Designing a nanobody against a Turicimonas cyclophilin-like protein

A tryptophan on a helical stretch is the most distinctive residue of this site, which also offers several tyrosines, a glutamate and some polar loops. The target is a cyclophilin-like domain-containing protein from Turicimonas, and the binder is a nanobody (VHH). All structures here are computed, so every effect on binding is a prediction rather than a measurement.

Target sequence: MAAEIYLECDGKEYSVSLNDSQEAKEFLKQLPQELKFEDYGAFERIAYLTKKLAPVGPANGFTPLTGDLTYYAPWGNLAVFIKDFRPSTGLYSLGTLSPEALKSIKESGSRKIRFYSKD

Starting nanobody: EVQLVESGGGLVQPGGSLTLSCAASGFTVGLHQMAWYRQAPGKKRELVAGIAISGYKIYDDSVKGRFTISRDNAKNSVYLQMNSLRAEDTAVYYCARDELYDDDGEGNVWGQGTLVTVSS

Structure prediction before any mutation:
Amino acid sequence: MAAEIYLECDGKEYSVSLNDSQEAKEFLKQLPQELKFEDYGAFERIAYLTKKLAPVGPANGFTPLTGDLTYYAPWGNLAVFIKDFRPSTGLYSLGTLSPEALKSIKESGSRKIRFYSKD
Amino acid sequence: EVQLVESGGGLVQPGGSLTLSCAASGFTVGLHQMAWYRQAPGKKRELVAGIAISGYKIYDDSVKGRFTISRDNAKNSVYLQMNSLRAEDTAVYYCARDELYDDDGEGNVWGQGTLVTVSS
Repeated sequence: MAAEIYLECDGKEYSVSLNDSQEAKEFLKQLPQELKFEDYGAFERIAYLTKKLAPVGPANGFTPLTGDLTYYAPWGNLAVFIKDFRPSTGLYSLGTLSPEALKSIKESGSRKIRFYSKD
Repeated sequence: EVQLVESGGGLVQPGGSLTLSCAASGFTVGLHQMAWYRQAPGKKRELVAGIAISGYKIYDDSVKGRFTISRDNAKNSVYLQMNSLRAEDTAVYYCARDELYDDDGEGNVWGQGTLVTVSS
């Protein structure tokens, strides 16, 4: 079953839809968490988790779409895709961001994003 | 021309130490994500340690506390300090300019590798 969490960027709060994957459940267990996102190429923003997600599901890969919240297992980073990207077997989908959340992240000067649950 | 040249490999006894060096030319190491990989006979090449553009470091669980990656921007070089070496660390070690999301390493720049043998 999907879970809803939240992110705060520049004083504004947005909902985030997590999927039912094992990796999404592991991410939820680490919340709350504040992360500083970096630019990496033209397609995404990344942040390194202090603790890798484990366990994760099979390395089947997927094709990221704009707004996907993902995890790249080899480096232990989150990636928020701001443009569609090519498939990678090391990427795991965690969920999706609303267009409004994505816009806020793209425009943020601070690059600090706090993820949390309301339970 | 973009190149990575590894050095510092050799034969060492268990419990010993080695420092691997990776000299880069044709690009600035500090502007890229850099990593060390290793490949033992009959096994897949595996990520050992990485250093992000920001300086954030990652390590495979099997080497945490024993290996340290570092970068010297003035020498345009990356290093892997390997302490408390074990037989299981025997492998060819590769320096890489690492591209995230690259399944086959096709977008990576690879060195030729340096052999580390841990044996009594």

Numbering runs sequentially along each chain, without an antibody scheme. At the start, the nanobody's Gln33 in CDR1, Ile58 in CDR2, and Asp98 and Leu100 in CDR3 surround that tryptophan, Trp75. Binder Gln33, Ala52 and Tyr56 meet target Tyr48. Binder Tyr101 lies among the target's Tyr72, Phe81, Phe85 and Leu91 and hydrogen-bonds to its Glu44. Each step is made on the best design so far, called the template, and compared with it.

1. Changing Asp103 to Ala in CDR3 is predicted to improve binding. The aspartate hydrogen-bonds to Ser88 and Thr89 in a target loop, whereas alanine holds Thr89 through its backbone. Elsewhere, binder Glu99 gains a salt bridge to target Arg86, the backbone of binder Leu100 bonds to the same arginine, and binder Tyr101 reaches target Ala79. Some contacts with target Tyr48 and Leu49 are lost. A small side chain may let CDR3 settle more closely against the target loop. Ala103 joins the template.

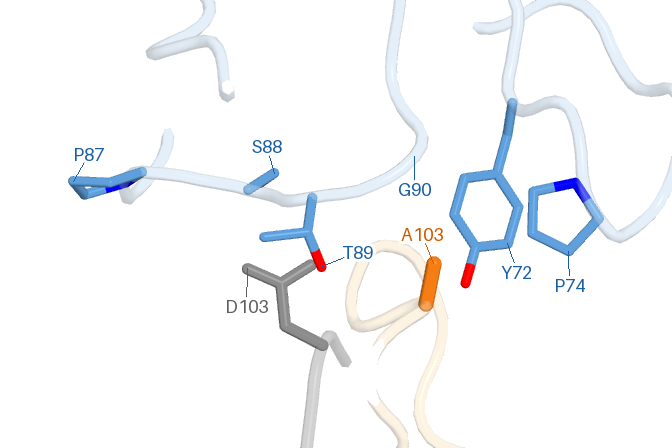
Asp103 to Ala, with the old side chain in gray, the new one in orange, and target residues including Ser88, Thr89 and Gly90 in blue. Throughout, dashed lines are the polar contacts of just the one model drawn; the text goes by what most predictions agree on, which may be fewer bonds.

2. With Leu100 to Pro, also in CDR3, predicted affinity is higher. Leucine rests against target Tyr40 and Tyr72. Proline keeps the Tyr40 contact and the backbone hydrogen bond to target Arg86, but gives up Tyr72. Since no contact is added, the benefit may come from proline's ring restricting the loop to a shape that suits the site. The substitution is kept.

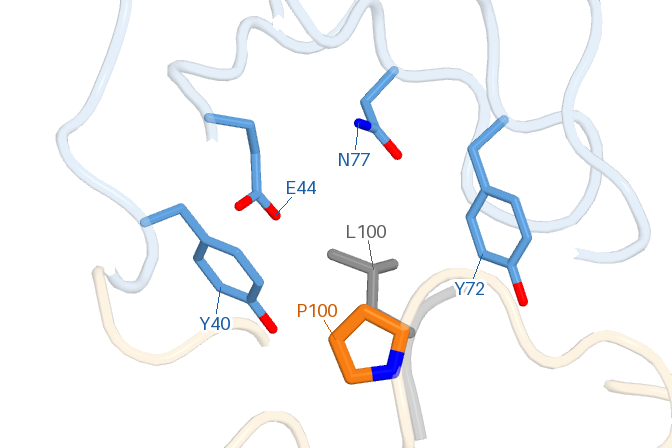
Leu100 to Pro beside target Tyr40, Glu44, Tyr72 and Asn77.

3. Ala52 to Arg in CDR2 makes the nanobody less likely to bind, by the model. Alanine touches only target Tyr48, while arginine stretches across the target's Tyr40, Ile46, Tyr48 and Trp75 and hydrogen-bonds to Tyr48 and Asn77. These richer contacts do not explain the result. One possibility is that enclosing a positive charge among aromatic rings, with no countercharge, costs more than the contacts return. The template retains Ala52.

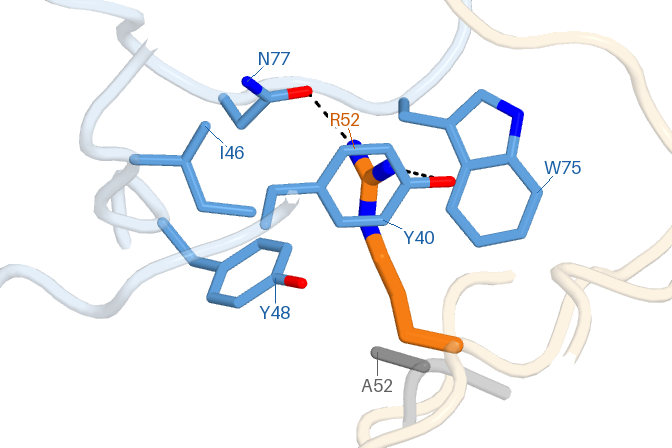
Ala52 to Arg among target Tyr40, Ile46, Tyr48, Trp75 and Asn77.

4. Ala103 to Leu is predicted to diminish binding. The backbone hydrogen bond to target Thr89 survives, and the longer side chain adds packing against target Pro74 and Gly90. Alanine has now outperformed both an acidic and a hydrophobic residue here, which suggests that small size matters more than side-chain contacts. Alanine stays.

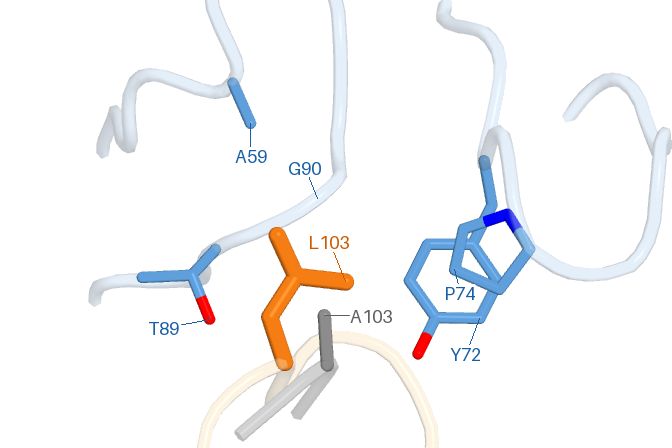
Ala103 to Leu near target Pro74, Thr89 and Gly90.

5. Gly30 to Ser in CDR1 leaves predicted affinity about the same. Neither residue makes a lasting contact with the target, so the added hydroxyl appears to have nothing to engage across the interface. The template is unchanged.

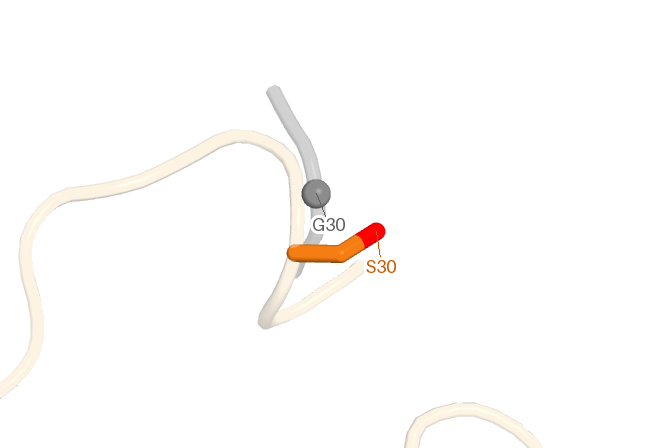
Gly30 to Ser, with no target residue near enough to be drawn.

6. Together, Tyr56 to Arg in CDR2 and Tyr101 to Arg and Asp104 to Glu in CDR3 are predicted to impair binding severely. The model cannot place this variant reliably, so only the old contacts offer clues. Binder Tyr56 leans on target Tyr48, and binder Asp104 just grazes target Thr89. Binder Tyr101 fills the target pocket of Tyr72, Ala79, Phe81, Phe85 and Leu91 while bonding to Glu44. Putting a charged chain into that largely nonpolar space is a plausible cause, though the step does not separate the substitutions. None is kept.

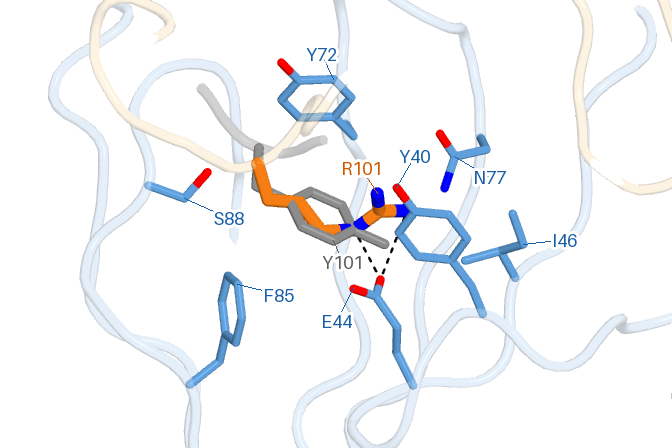
Tyr101 to Arg with target residues including Tyr40, Glu44, Tyr72 and Phe85.

7. Predicted affinity is much lower after Ile58 to Tyr in CDR2. Both residues sit against target Trp75, and tyrosine adds a hydrogen bond to the target's Lys52. However, the backbone of binder Tyr101 loses its hydrogen bond to target Tyr72. The bulkier ring may shift the nanobody enough to disturb how CDR3 sits. Ile58 remains in the template.

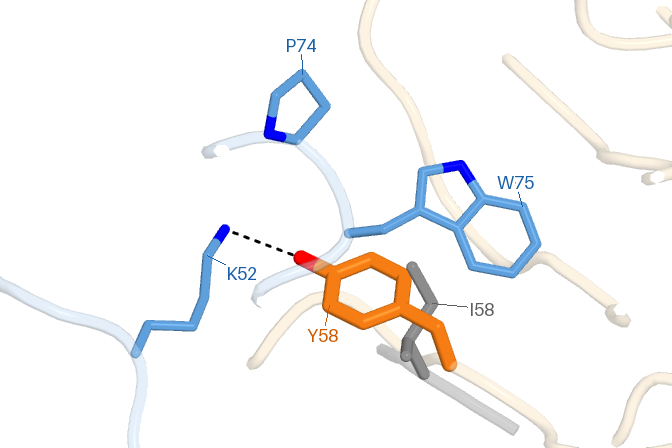
Ile58 to Tyr next to target Lys52, Pro74 and Trp75.

8. Combining Gln33 to Asp in CDR1, Ala52 to Arg in CDR2 and Gly107 to Asn in CDR3 is predicted to boost binding. Asp33 preserves glutamine's hydrogen bond to target Tyr40 and its contact with Trp75, and also packs against Tyr40. Arg52 trades alanine's simple contact with target Tyr48 for hydrogen bonds to Tyr40, Tyr48 and Asn77, lying against Tyr40 and Trp75. Binder position 107 has no stable contact before or after, and binder Leu47 moves from target Pro74 to Trp75. Arginine alone is unfavorable in step 3, so its context seems to matter. Asp33 touches the same target rings and may supply a countercharge, although that pairing is not tested separately. All three substitutions enter the template.

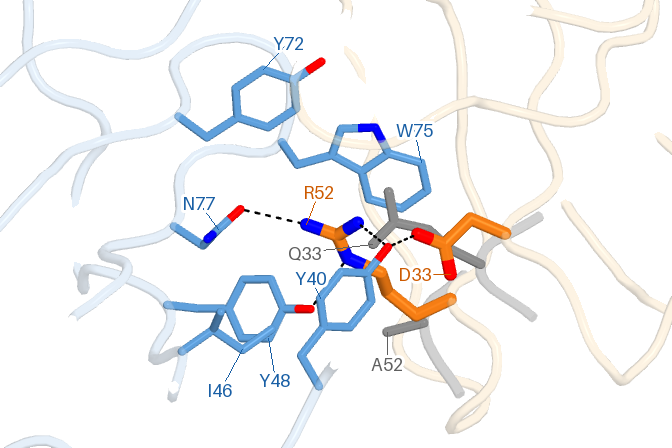
Ala52 to Arg and Gln33 to Asp with target residues including Tyr40, Tyr48, Trp75 and Asn77.

9. A variant carrying Tyr56 to Met, Pro100 to Tyr and Ala103 to His is far less likely to bind, by the model. No dependable bound structure emerges. In the template, binder Tyr56 contacts target Tyr48, Pro100 meets target Tyr40 and Arg86, and Ala103 nestles by target Pro74 and Thr89. Larger side chains at both CDR3 positions could crowd the loop, but the loss of the ring at 56 may contribute too. The template stands.

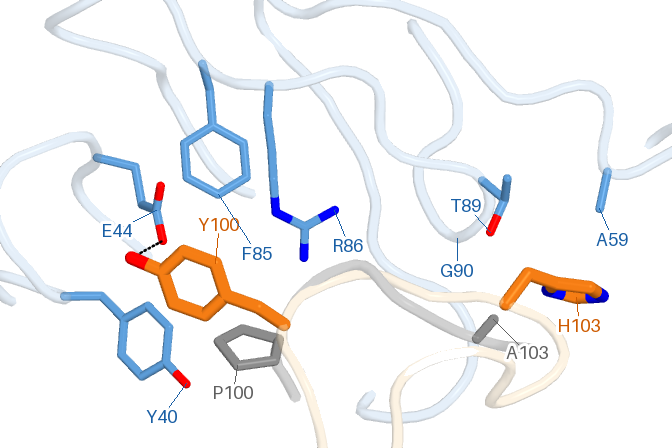
Pro100 to Tyr and Ala103 to His with target residues including Tyr40, Arg86 and Thr89.

10. Asp98 to Val in CDR3 is predicted to make little difference to binding. Valine still touches target Trp75 but cannot form aspartate's hydrogen bond to it. Binder Leu47 also loses Trp75, and binder Tyr101 loses target Ala79 and Phe81. The model seems to depend little on that hydrogen bond. Asp98 stays.

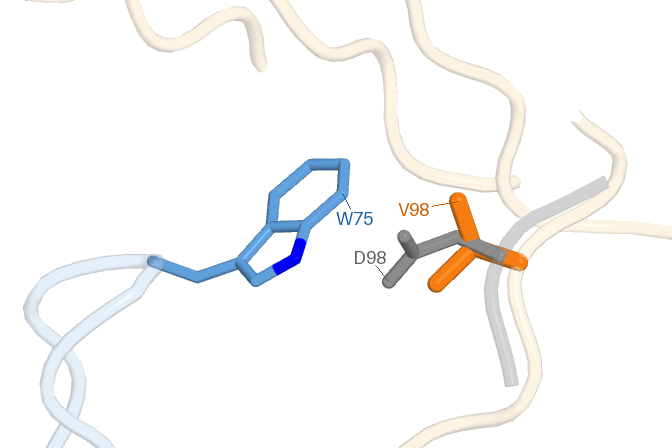
Asp98 to Val beside target Trp75.

11. Ile53 to Pro in CDR2 makes the nanobody more likely to bind, by the model. Neither residue has a persistent contact with the target. Elsewhere, binder Leu47 leaves target Trp75, and hydrogen bonds disappear between binder Arg52 and target Tyr40 and between binder Asp98 and Trp75. The contacts therefore do not account for the gain, though proline might steady the loop right beside Arg52. Pro53 is carried forward.

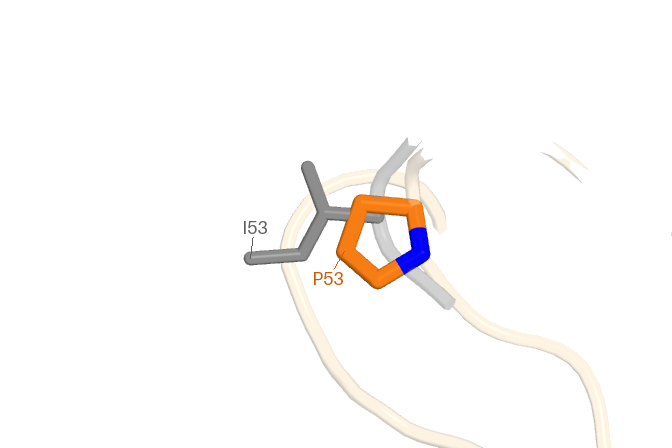
Ile53 to Pro, with no target residue within drawing range.

12. With Gly50 to Ala and Ile58 to Leu in CDR2, plus Ala103 to Lys, predicted affinity is lower. Ala50 makes fuller contact with target Trp75 than glycine does, and Leu58 stays against that ring, but binder Asp33 loses it. Lys103 reaches the backbone of target Ala59, while the backbone-to-backbone bond from this position to target Thr89 disappears. The backbone of binder Tyr101 also exchanges its bonds to target Tyr72 and Thr89 for one to Gly90. This looks like a shifted CDR3 and fits a preference for a small residue at 103, although any of the substitutions could share the blame. All are dropped.

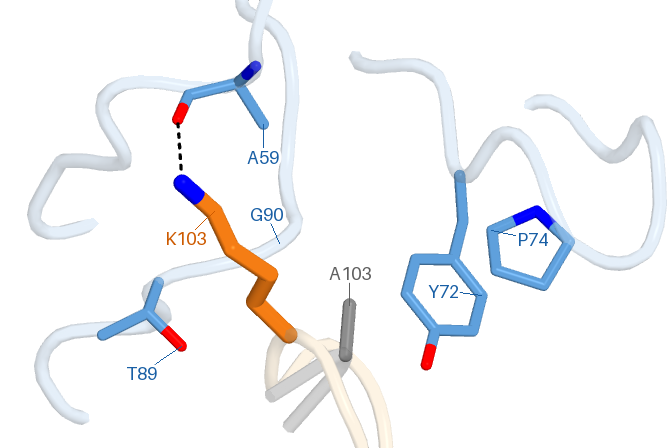
Ala103 to Lys near target Ala59, Tyr72, Pro74, Thr89 and Gly90.

13. Asp98 to Val, now on the template containing Pro53, leaves the nanobody about as likely to bind, by the model. Aspartate only brushes target Trp75 here, and valine has no consistent target contact. Binder Tyr101 loses its packing against target Tyr40 at no evident cost. The result agrees with step 10, and valine is not adopted.

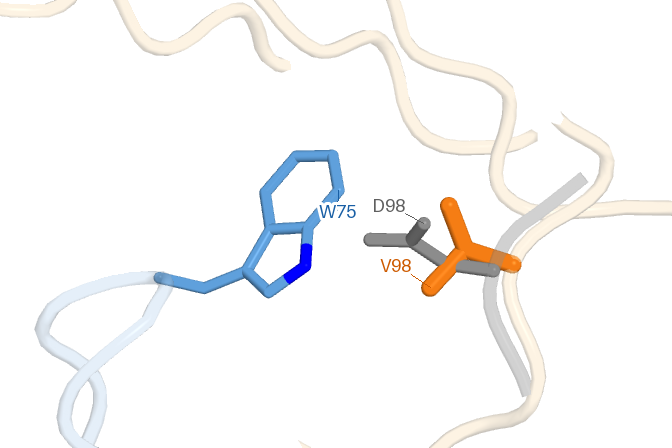
Asp98 to Val, shown with target Trp75.

14. Predicted affinity is essentially unchanged by Asp98 to Pro. Proline gives up the faint contact with target Trp75. Binder Arg52 regains its hydrogen bond to target Tyr40, while binder Tyr101 stops touching that ring. Acidic, branched and cyclic side chains all fare alike, which suggests that position 98 carries little of the interface. The template keeps aspartate.

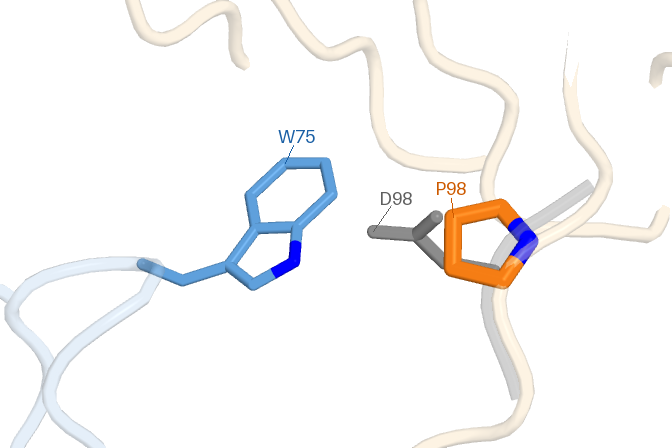
Asp98 to Pro, shown with target Trp75.

15. Arg52 to Met, Pro100 to Tyr and Ala103 to Thr are jointly predicted to diminish binding sharply. The variant's placement is too uncertain to read contacts from. Methionine cannot reproduce arginine's hydrogen bonds to target Tyr48 and Asn77. Tyrosine removes proline's constraint next to target Tyr40, and threonine adds a branch where the binder backbone meets target Thr89. Pro100 to Tyr also appears in step 9, but never alone, so its share is unknown. None of these is retained.

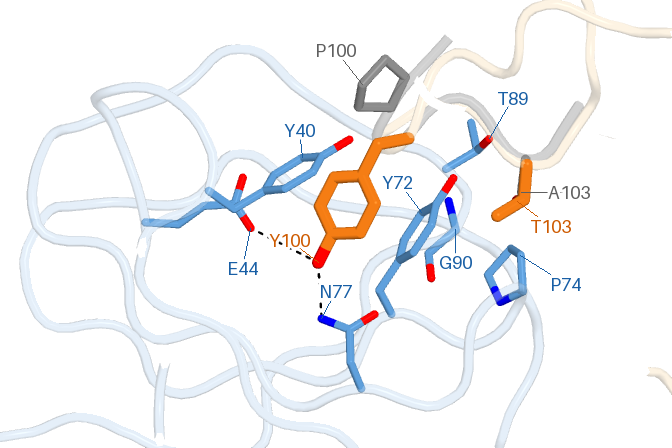
Pro100 to Tyr and Ala103 to Thr with target residues including Tyr40, Tyr72 and Thr89.

16. On its own, Arg52 to Trp is predicted to impair binding greatly. Arginine lies against target Tyr40 and Trp75 and hydrogen-bonds to Tyr48 and Asn77, whereas the model finds no convincing arrangement with tryptophan. A rigid, bulky indole probably cannot fit the same space or reach the same polar partners, even in such aromatic surroundings. It may also leave the charge of binder Asp33 unbalanced. Arg52 stays.

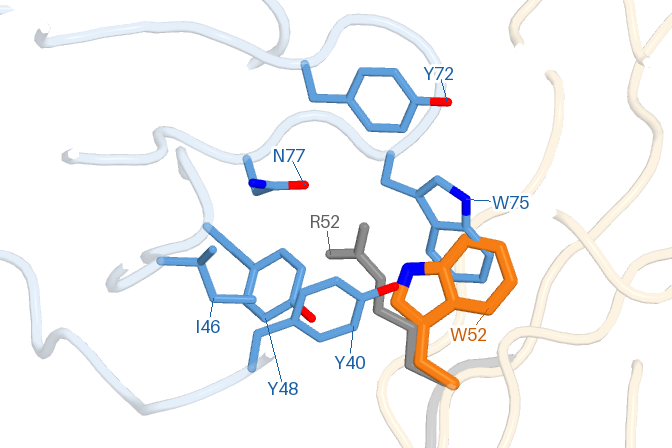
Arg52 to Trp laid onto the earlier design's pose, with target residues including Tyr40, Tyr48, Trp75 and Asn77.

The best design overall is the template from step 11, whose predicted affinity is far higher than that of the starting nanobody. It carries Gln33 to Asp, Ala52 to Arg, Ile53 to Pro, Leu100 to Pro, Asp103 to Ala and Gly107 to Asn, and its interface is modeled with confidence.

Final nanobody: EVQLVESGGGLVQPGGSLTLSCAASGFTVGLHDMAWYRQAPGKKRELVAGIRPSGYKIYDDSVKGRFTISRDNAKNSVYLQMNSLRAEDTAVYYCARDEPYDADGENNVWGQGTLVTVSS

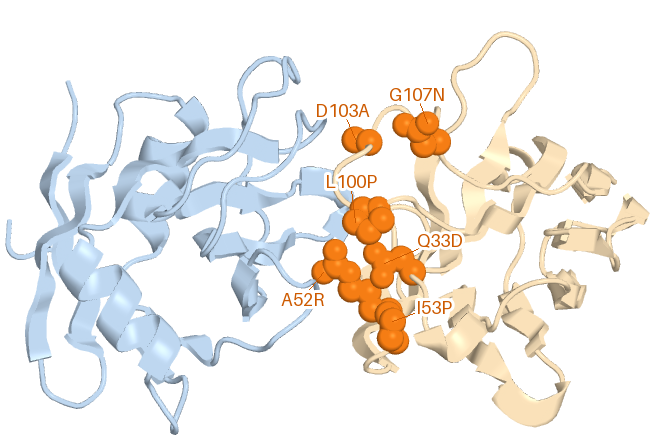
The whole final complex, with the target in pale blue, the binder in pale orange, and side chains that differ from the start as orange spheres.

Against this target, the predictions favor a CDR3 that combines an aromatic anchor with close backbone contact. Binder Tyr101 sets its ring among target Tyr40, Tyr72, Phe81, Phe85 and Leu91 and hydrogen-bonds to Glu44. Around it, the model prefers proline at 100 and a small residue, alanine, at 103. The binder backbone from 100 to 104 bonds to target Tyr72, Arg86 and Thr89, and acidic Glu99 on the binder pairs with Arg86.

Around target Trp75, Tyr40 and Tyr48, the predictions favor arginine at binder position 52 in the company of Asp33, with Tyr56 and the aliphatic Ile58 providing packing. Proline at 53 helps in the model without lasting target contact, while the substitutions tried at 30 and 98 make little difference. The predictions argue against tyrosine at 58, tryptophan at 52, Arg52 introduced alone and larger residues at 103. Arginine at 101 and tyrosine at 100 also look risky, although they appear only in combinations.